# Fitting a helical minibinder to a TrmB domain-containing protein

The target was the transcription regulator TrmB N-terminal domain-containing protein from Cuniculiplasma, and the binder was a 94-residue minibinder.

Target sequence: MKITSKLNSDIACCSDLLESVFNFGKTDVEIFYALTPGKWFRIEKISKDIKKDQSTVYRSLQKLISMGFVMRDSRIIENGGYYYEYALSVSSTLDKVIREKIDELTDRLRSLSRDLIRELESREMIQ

Starting binder sequence: SGITAEEALALINEALDAIEEFREDLDALFKELNEVYDELERLREEADDPNAFDEEMQRLAREAMRIIYTIFRLLSNLLNFVYDVFDAYDEYRQ

Backbone model:
Amino acid sequence: MKITSKLNSDIACCSDLLESVFNFGKTDVEIFYALTPGKWFRIEKISKDIKKDQSTVYRSLQKLISMGFVMRDSRIIENGGYYYEYALSVSSTLDKVIREKIDELTDRLRSLSRDLIRELESREMIQ
Amino acid sequence: SGITAEEALALINEALDAIEEFREDLDALFKELNEVYDELERLREEADDPNAFDEEMQRLAREAMRIIYTIFRLLSNLLNFVYDVFDAYDEYRQ
């Protein structure tokens, strides 16, 4: 119970971040948290775990793959068919996505800093 | 409510400093996360049953979850501060 309460609090805290900054929808957030690190899931299992139909889950998985948060692998079965499995991206992909956002904010802050410095220097010249 | 150009610049420098601290924390946290994922992958490759997820793999998954939540909590705190600085700058420019 206490562990579940802490996990629910962490999910709520980070869900707003994922939605506002990374454009996650509610299904994207649910899938992100359903994918246990190091474990590979078929779409049927994900659909059952988050209680949403497979077409909805499929669209969200494609979005999360394109954003770099989920990876897909194929597995060939004996009769020549195949199926896909999905997992959270390896940590290097997550690292890259987060740093790209931070680099963007750094550049914006540095630009504002330069503008303010020029403004302050201009005031000294007028005096 | 209004701030000076000097105060806006100080807030921006504080945000840049916070970002650099976050990058250092991120370096350490992703190093730990990479190590956990490498071990999870090694155990998966060694497993006879590709669907096996034994107690050690569960422990490593919990450790990975802890690290991921720590990264997101730190990122959330940083972004809240940085966007507050952007808001202060926008008010200065009014």

The binder's two helices lay along a long target helix, covering its hydrophobic L94, I98, I102, L105, L109, L112 and L116, with the charged R99, D103 and E119 alongside. The site also took in a patch formed by target C14, L17, L18 and F32, and the loop from L35 to W40. All structures and effects on binding described here were computed, and none has been tested by experiment.

Each variant carried one or two binder mutations and was compared with the running best, initially the starting design.

## 1. L26G

L26G, in the binder's first helix, left predicted binding unchanged. The leucine had rested against target I98 and R99, whereas glycine made no lasting contact. Binder F72 picked up a contact with target I98, which may have offset the loss. The starting design remained the running best.

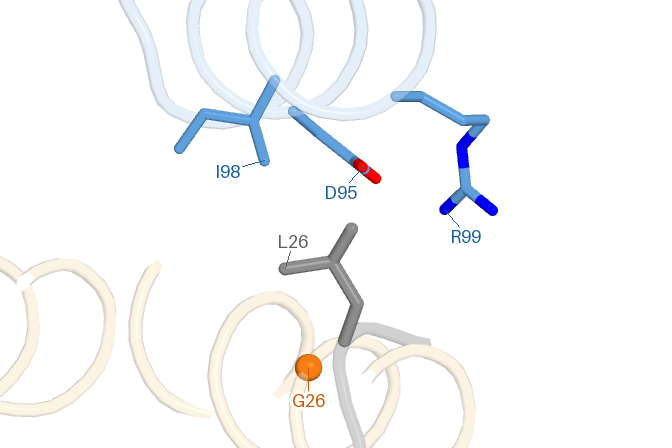
The L26G mutation beside target D95, I98 and R99, with the old side chain in gray, the new one in orange and target residues in blue. Dashes in these pictures mark polar contacts in a single prediction; the text follows the consensus of the predictions, so the two can differ.

## 2. A5L

With A5L, near the start of the first helix, predicted affinity held steady. Alanine had touched only target L120, and leucine also reached L116, E119 and R123, although binder E6 lost its contact with L120. Extra coverage at this end of the interface apparently added little, and alanine was retained.

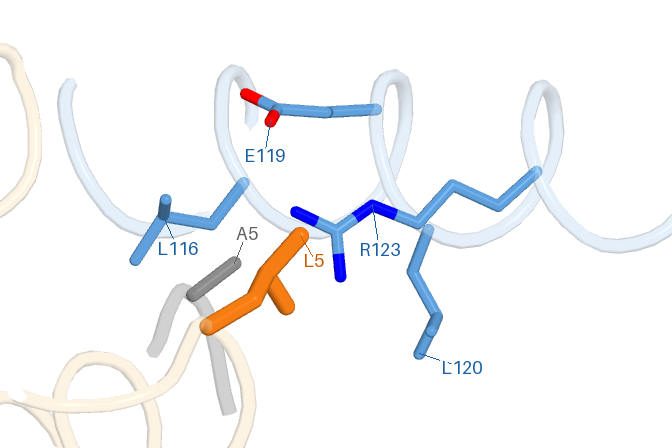
The A5L mutation with target L116, E119, L120 and R123.

## 3. D27M

D27M produced no appreciable change in predicted binding and was not kept. The first-helix aspartate had formed a salt bridge with target R99, while the uncharged methionine found no steady partner. Ion pairs near solvent often contribute little, because water already stabilizes the separated charges, and that may have applied here.

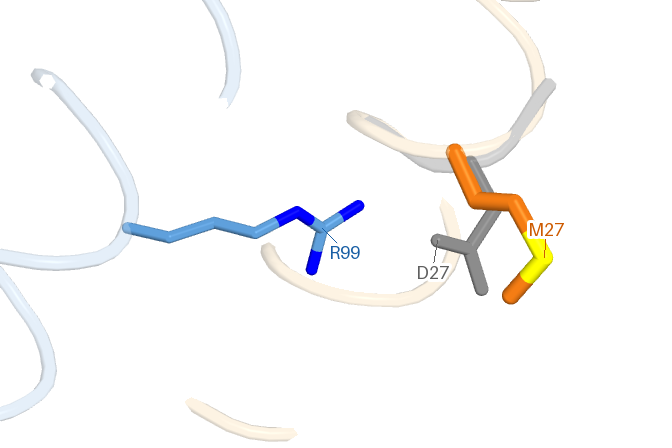
The D27M mutation near target R99.

## 4. Y89A

Predicted affinity stayed level after Y89A, late in the second helix. The tyrosine had covered target L112 and L116, and alanine retained only L112. Elsewhere, binder R73 formed a salt bridge with target D10. The ring appeared dispensable, but the running best kept it.

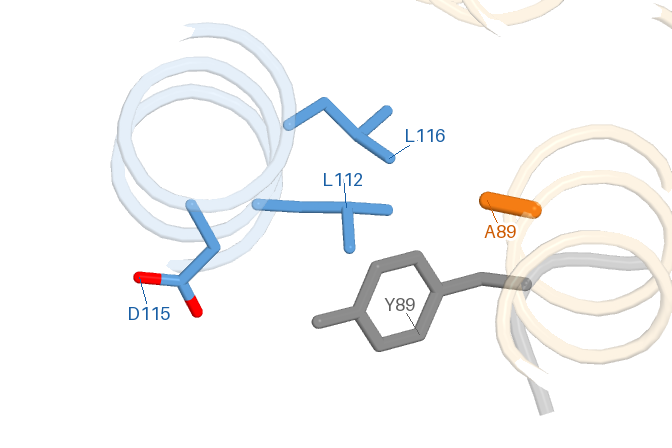
The Y89A mutation with target L112, D115 and L116.

## 5. L33H

L33H, in the first helix, was neutral for predicted binding and was set aside. Leucine and histidine both lay against target S91, a small polar residue that plausibly accommodated either. Nearby, binder Y37 shifted its contact from target P37 to G38.

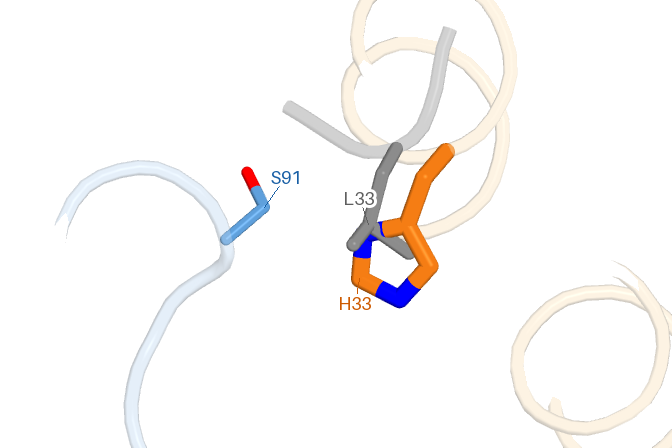
The L33H mutation next to target S91.

## 6. L78M

The second-helix mutation L78M brought neither a predicted gain nor a loss. Leucine had only grazed target I102, and the longer, more flexible methionine settled against it. That closer hydrophobic contact was evidently too little to matter, and the running best stood.

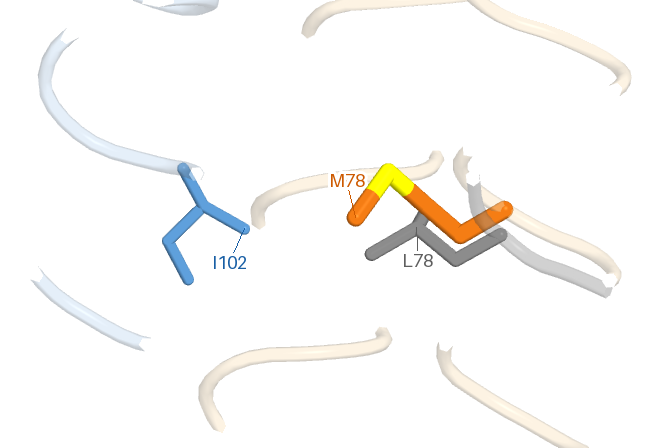
The L78M mutation facing target I102.

## 7. L78Y

L78Y also left predicted affinity about where it had been. The tyrosine brushed target I102, T106 and L109 without seating firmly, while binder L16, F22 and V82 each gave up some packing. Position 78 seemed to tolerate varied side chains without rewarding size, and it remained leucine.

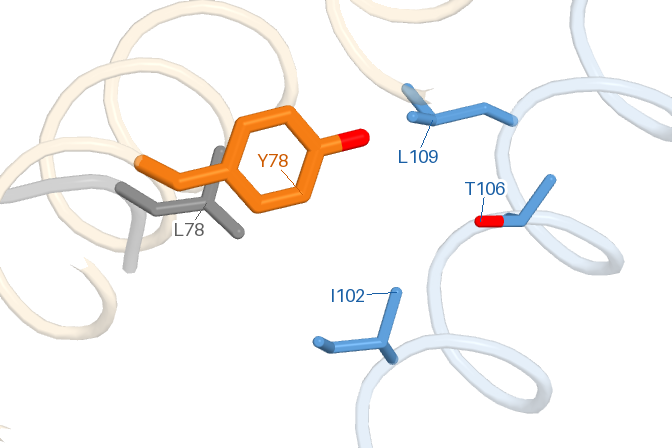
The L78Y mutation with target I102, T106 and L109.

## 8. A61Q

A61Q, in the second helix, gave a predicted loss and was discarded. Alanine had lightly touched the target loop at T36 and P37. Glutamine packed on T36, but F53, in the binder's own loop, lost its contact with that residue. The larger, polar side chain may have crowded a close approach between the proteins without gaining a hydrogen bond in return.

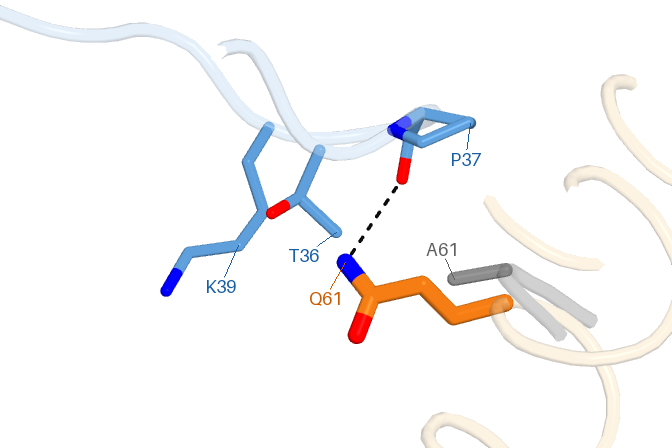
The A61Q mutation beside target T36, P37 and K39.

## 9. F30Y and M65S

Together, F30Y and M65S left predicted binding unchanged. In the first helix, phenylalanine had contacted target S91, L94, D95 and I98; tyrosine instead lay against V90 and D95 and hydrogen-bonded to the D95 backbone. In the second helix, serine only skimmed target L7 and P37, where methionine had packed on P37. New polar bonding may have balanced lost hydrophobic contact, though the separate effects were unresolved. Neither mutation was kept.

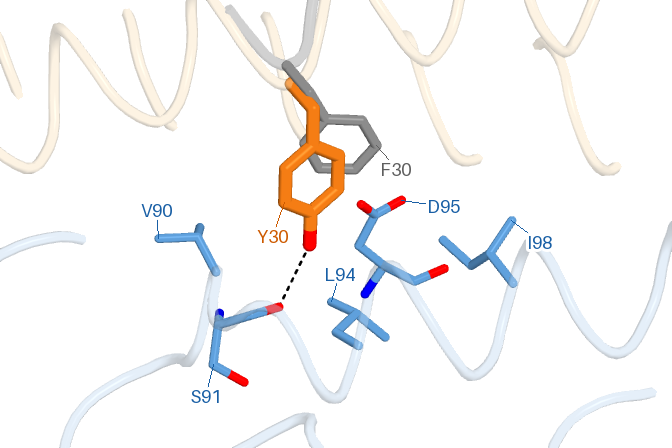
The F30Y mutation with target V90, S91, L94, D95 and I98.

## 10. F30M and F72W

Combining F30M with F72W made little difference to predicted affinity. Methionine kept target S91 and D95 but released L94 and I98. Tryptophan, in the second helix, took up both, added target F22 and preserved the phenylalanine's contacts with C14, L17, L18 and F32. Hydrophobic coverage thus largely passed from one binder helix to the other, which might explain the even result. The starting design was still the running best.

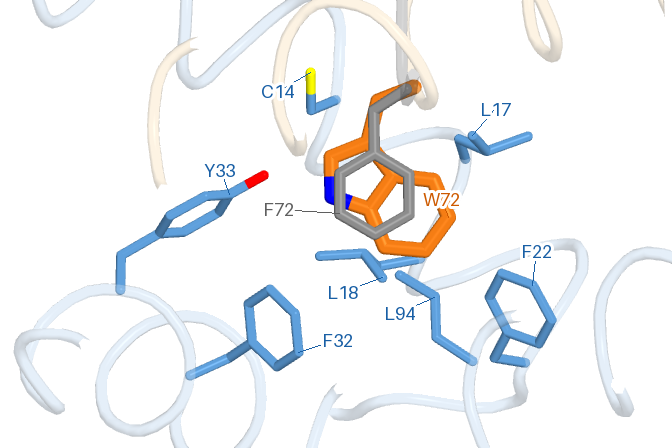
The F72W mutation among target C14, L17, L18, F22, F32, Y33 and L94.

## 11. M65R and L75F

M65R and L75F, both in the second helix, gave a predicted gain. Arginine preserved the methionine's packing on target P37 and added hydrogen bonds to the backbone of F32, Y33 and L35. Its guanidinium group is well suited to the free carbonyl oxygens typical of a helix end.

Phenylalanine kept the leucine's contacts with target L17 and I98 and extended to K101 and I102. Binder L79 also met target K101, and binder R73 paired with target D10. Either the backbone bonds or the broader packing could have driven the gain, since neither mutation was tried alone. This variant became the running best.

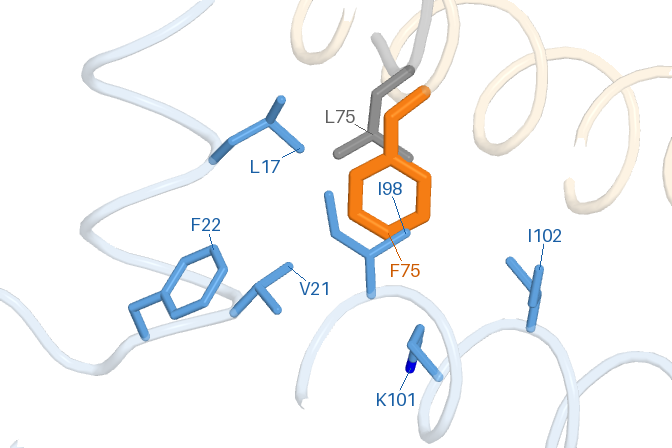
The L75F mutation with target L17, V21, F22, I98, K101 and I102.

## 12. A8M and A64R

Predicted affinity decreased sharply with A8M and A64R, and both were discarded. In the first helix, methionine turned a glancing contact with target L116 into firmer packing. In the second, arginine lay against target L88, abandoning the alanine's contact with P37. Binder F53 lost target T36 and G38, and binder R65 lost its bond to the target F32 backbone. Because these losses clustered around the target loop, a bulky charge at position 64 was the likelier cause, although A8M could not be excluded.

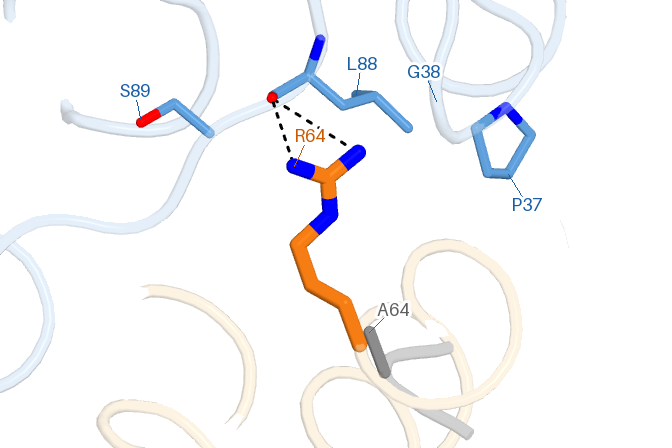
The A64R mutation near target P37, G38, L88 and S89.

## 13. F72L

F72L improved predicted binding and was carried into the running best. The smaller leucine retained target C14, L17, F32 and L94 but no longer reached L18. Binder I68 now packed on target F32, and binder F75 on target V21, while binder R65 lost its bond to the target F32 backbone and binder Y69 lost target C14. With a ring already at position 75, less bulk at 72 may have let its neighbors fit the hydrophobic patch better.

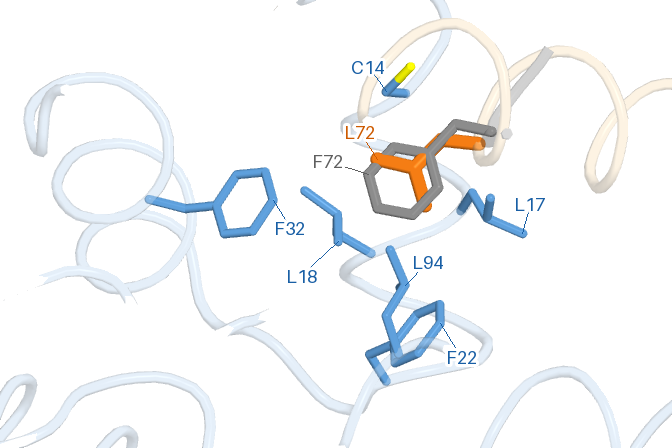
The F72L mutation among target C14, L17, L18, F22, F32 and L94.

## 14. L26F and Y69N

Predicted binding was unchanged by L26F and Y69N, so neither was adopted. Phenylalanine added target D95 to the leucine's contacts with I98 and R99. In the second helix, asparagine made only faint contact with target D10, C14 and Y33, where tyrosine had packed on D10 and Y33. The effects may have canceled, or both may have been small, as the tolerance of glycine had suggested for position 26.

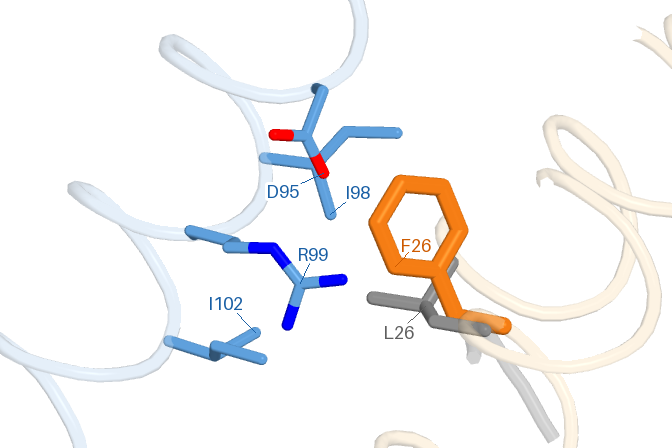
The L26F mutation with target D95, I98, R99 and I102.

## 15. F75R

F75R reduced predicted binding, and the running best kept its phenylalanine. The ring had spanned target L17, V21, F22, I98, K101 and I102, whereas arginine held only I98. Binder I68 and L72 also lost target F32. A positive charge was probably a poor match for this largely hydrophobic pocket bordered by a lysine.

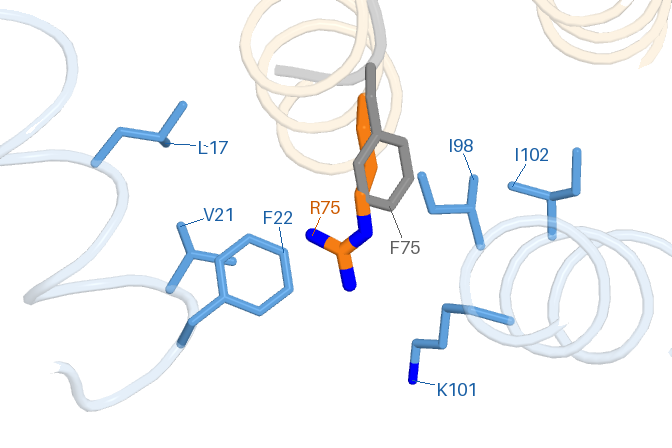
The F75R mutation among target L17, V21, F22, I98, K101 and I102.

## 16. V85L and R93M

V85L and R93M, toward the end of the second helix, had no net effect on predicted affinity and were not kept. Leucine packed on target L109, which valine had scarcely reached. Methionine gave up the arginine's salt bridge with target E119 and made no stable contact in its place. Added packing may have compensated for the ion pair, or neither may have mattered much.

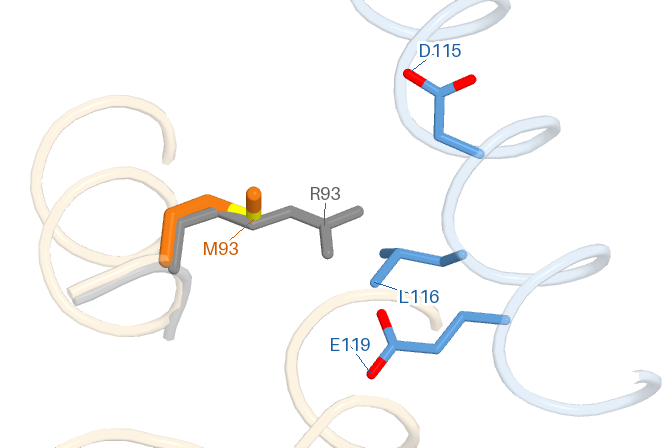
The R93M mutation near target D115, L116 and E119.

## The best design and the target's preferences

The best design overall came from variant 13. It carried M65R, L75F and F72L, and combined a confidently modeled interface with a predicted gain over the start.

Final binder sequence: SGITAEEALALINEALDAIEEFREDLDALFKELNEVYDELERLREEADDPNAFDEEMQRLAREARRIIYTILRLFSNLLNFVYDVFDAYDEYRQ

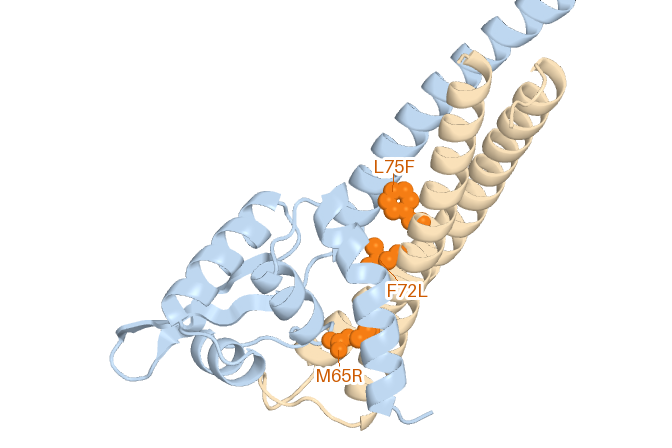
The final complex, with the target in pale blue, the binder in pale orange and side chains that differ from the start as orange spheres.

The predictions favored a well-fitted hydrophobic center on the binder's second helix. Phenylalanine at position 75 bridged the target's L17 patch and its long helix, and in that setting leucine suited position 72 better than phenylalanine. Arginine at 65, bonding to the target backbone, accompanied the gain obtained with F75, although their shares remained unknown. Binder L9, I12, L16, F22 and F86 supplied further hydrophobic packing along the long helix but were never varied.

Binder positions 5, 26, 27, 33, 78 and 89 tolerated the substitutions tried, and extra contact at 5 or 78 brought no predicted benefit. The predictions argued against arginine at 75 and against larger polar side chains facing the target loop around P37, where alanine was favored at binder position 61 and probably at 64.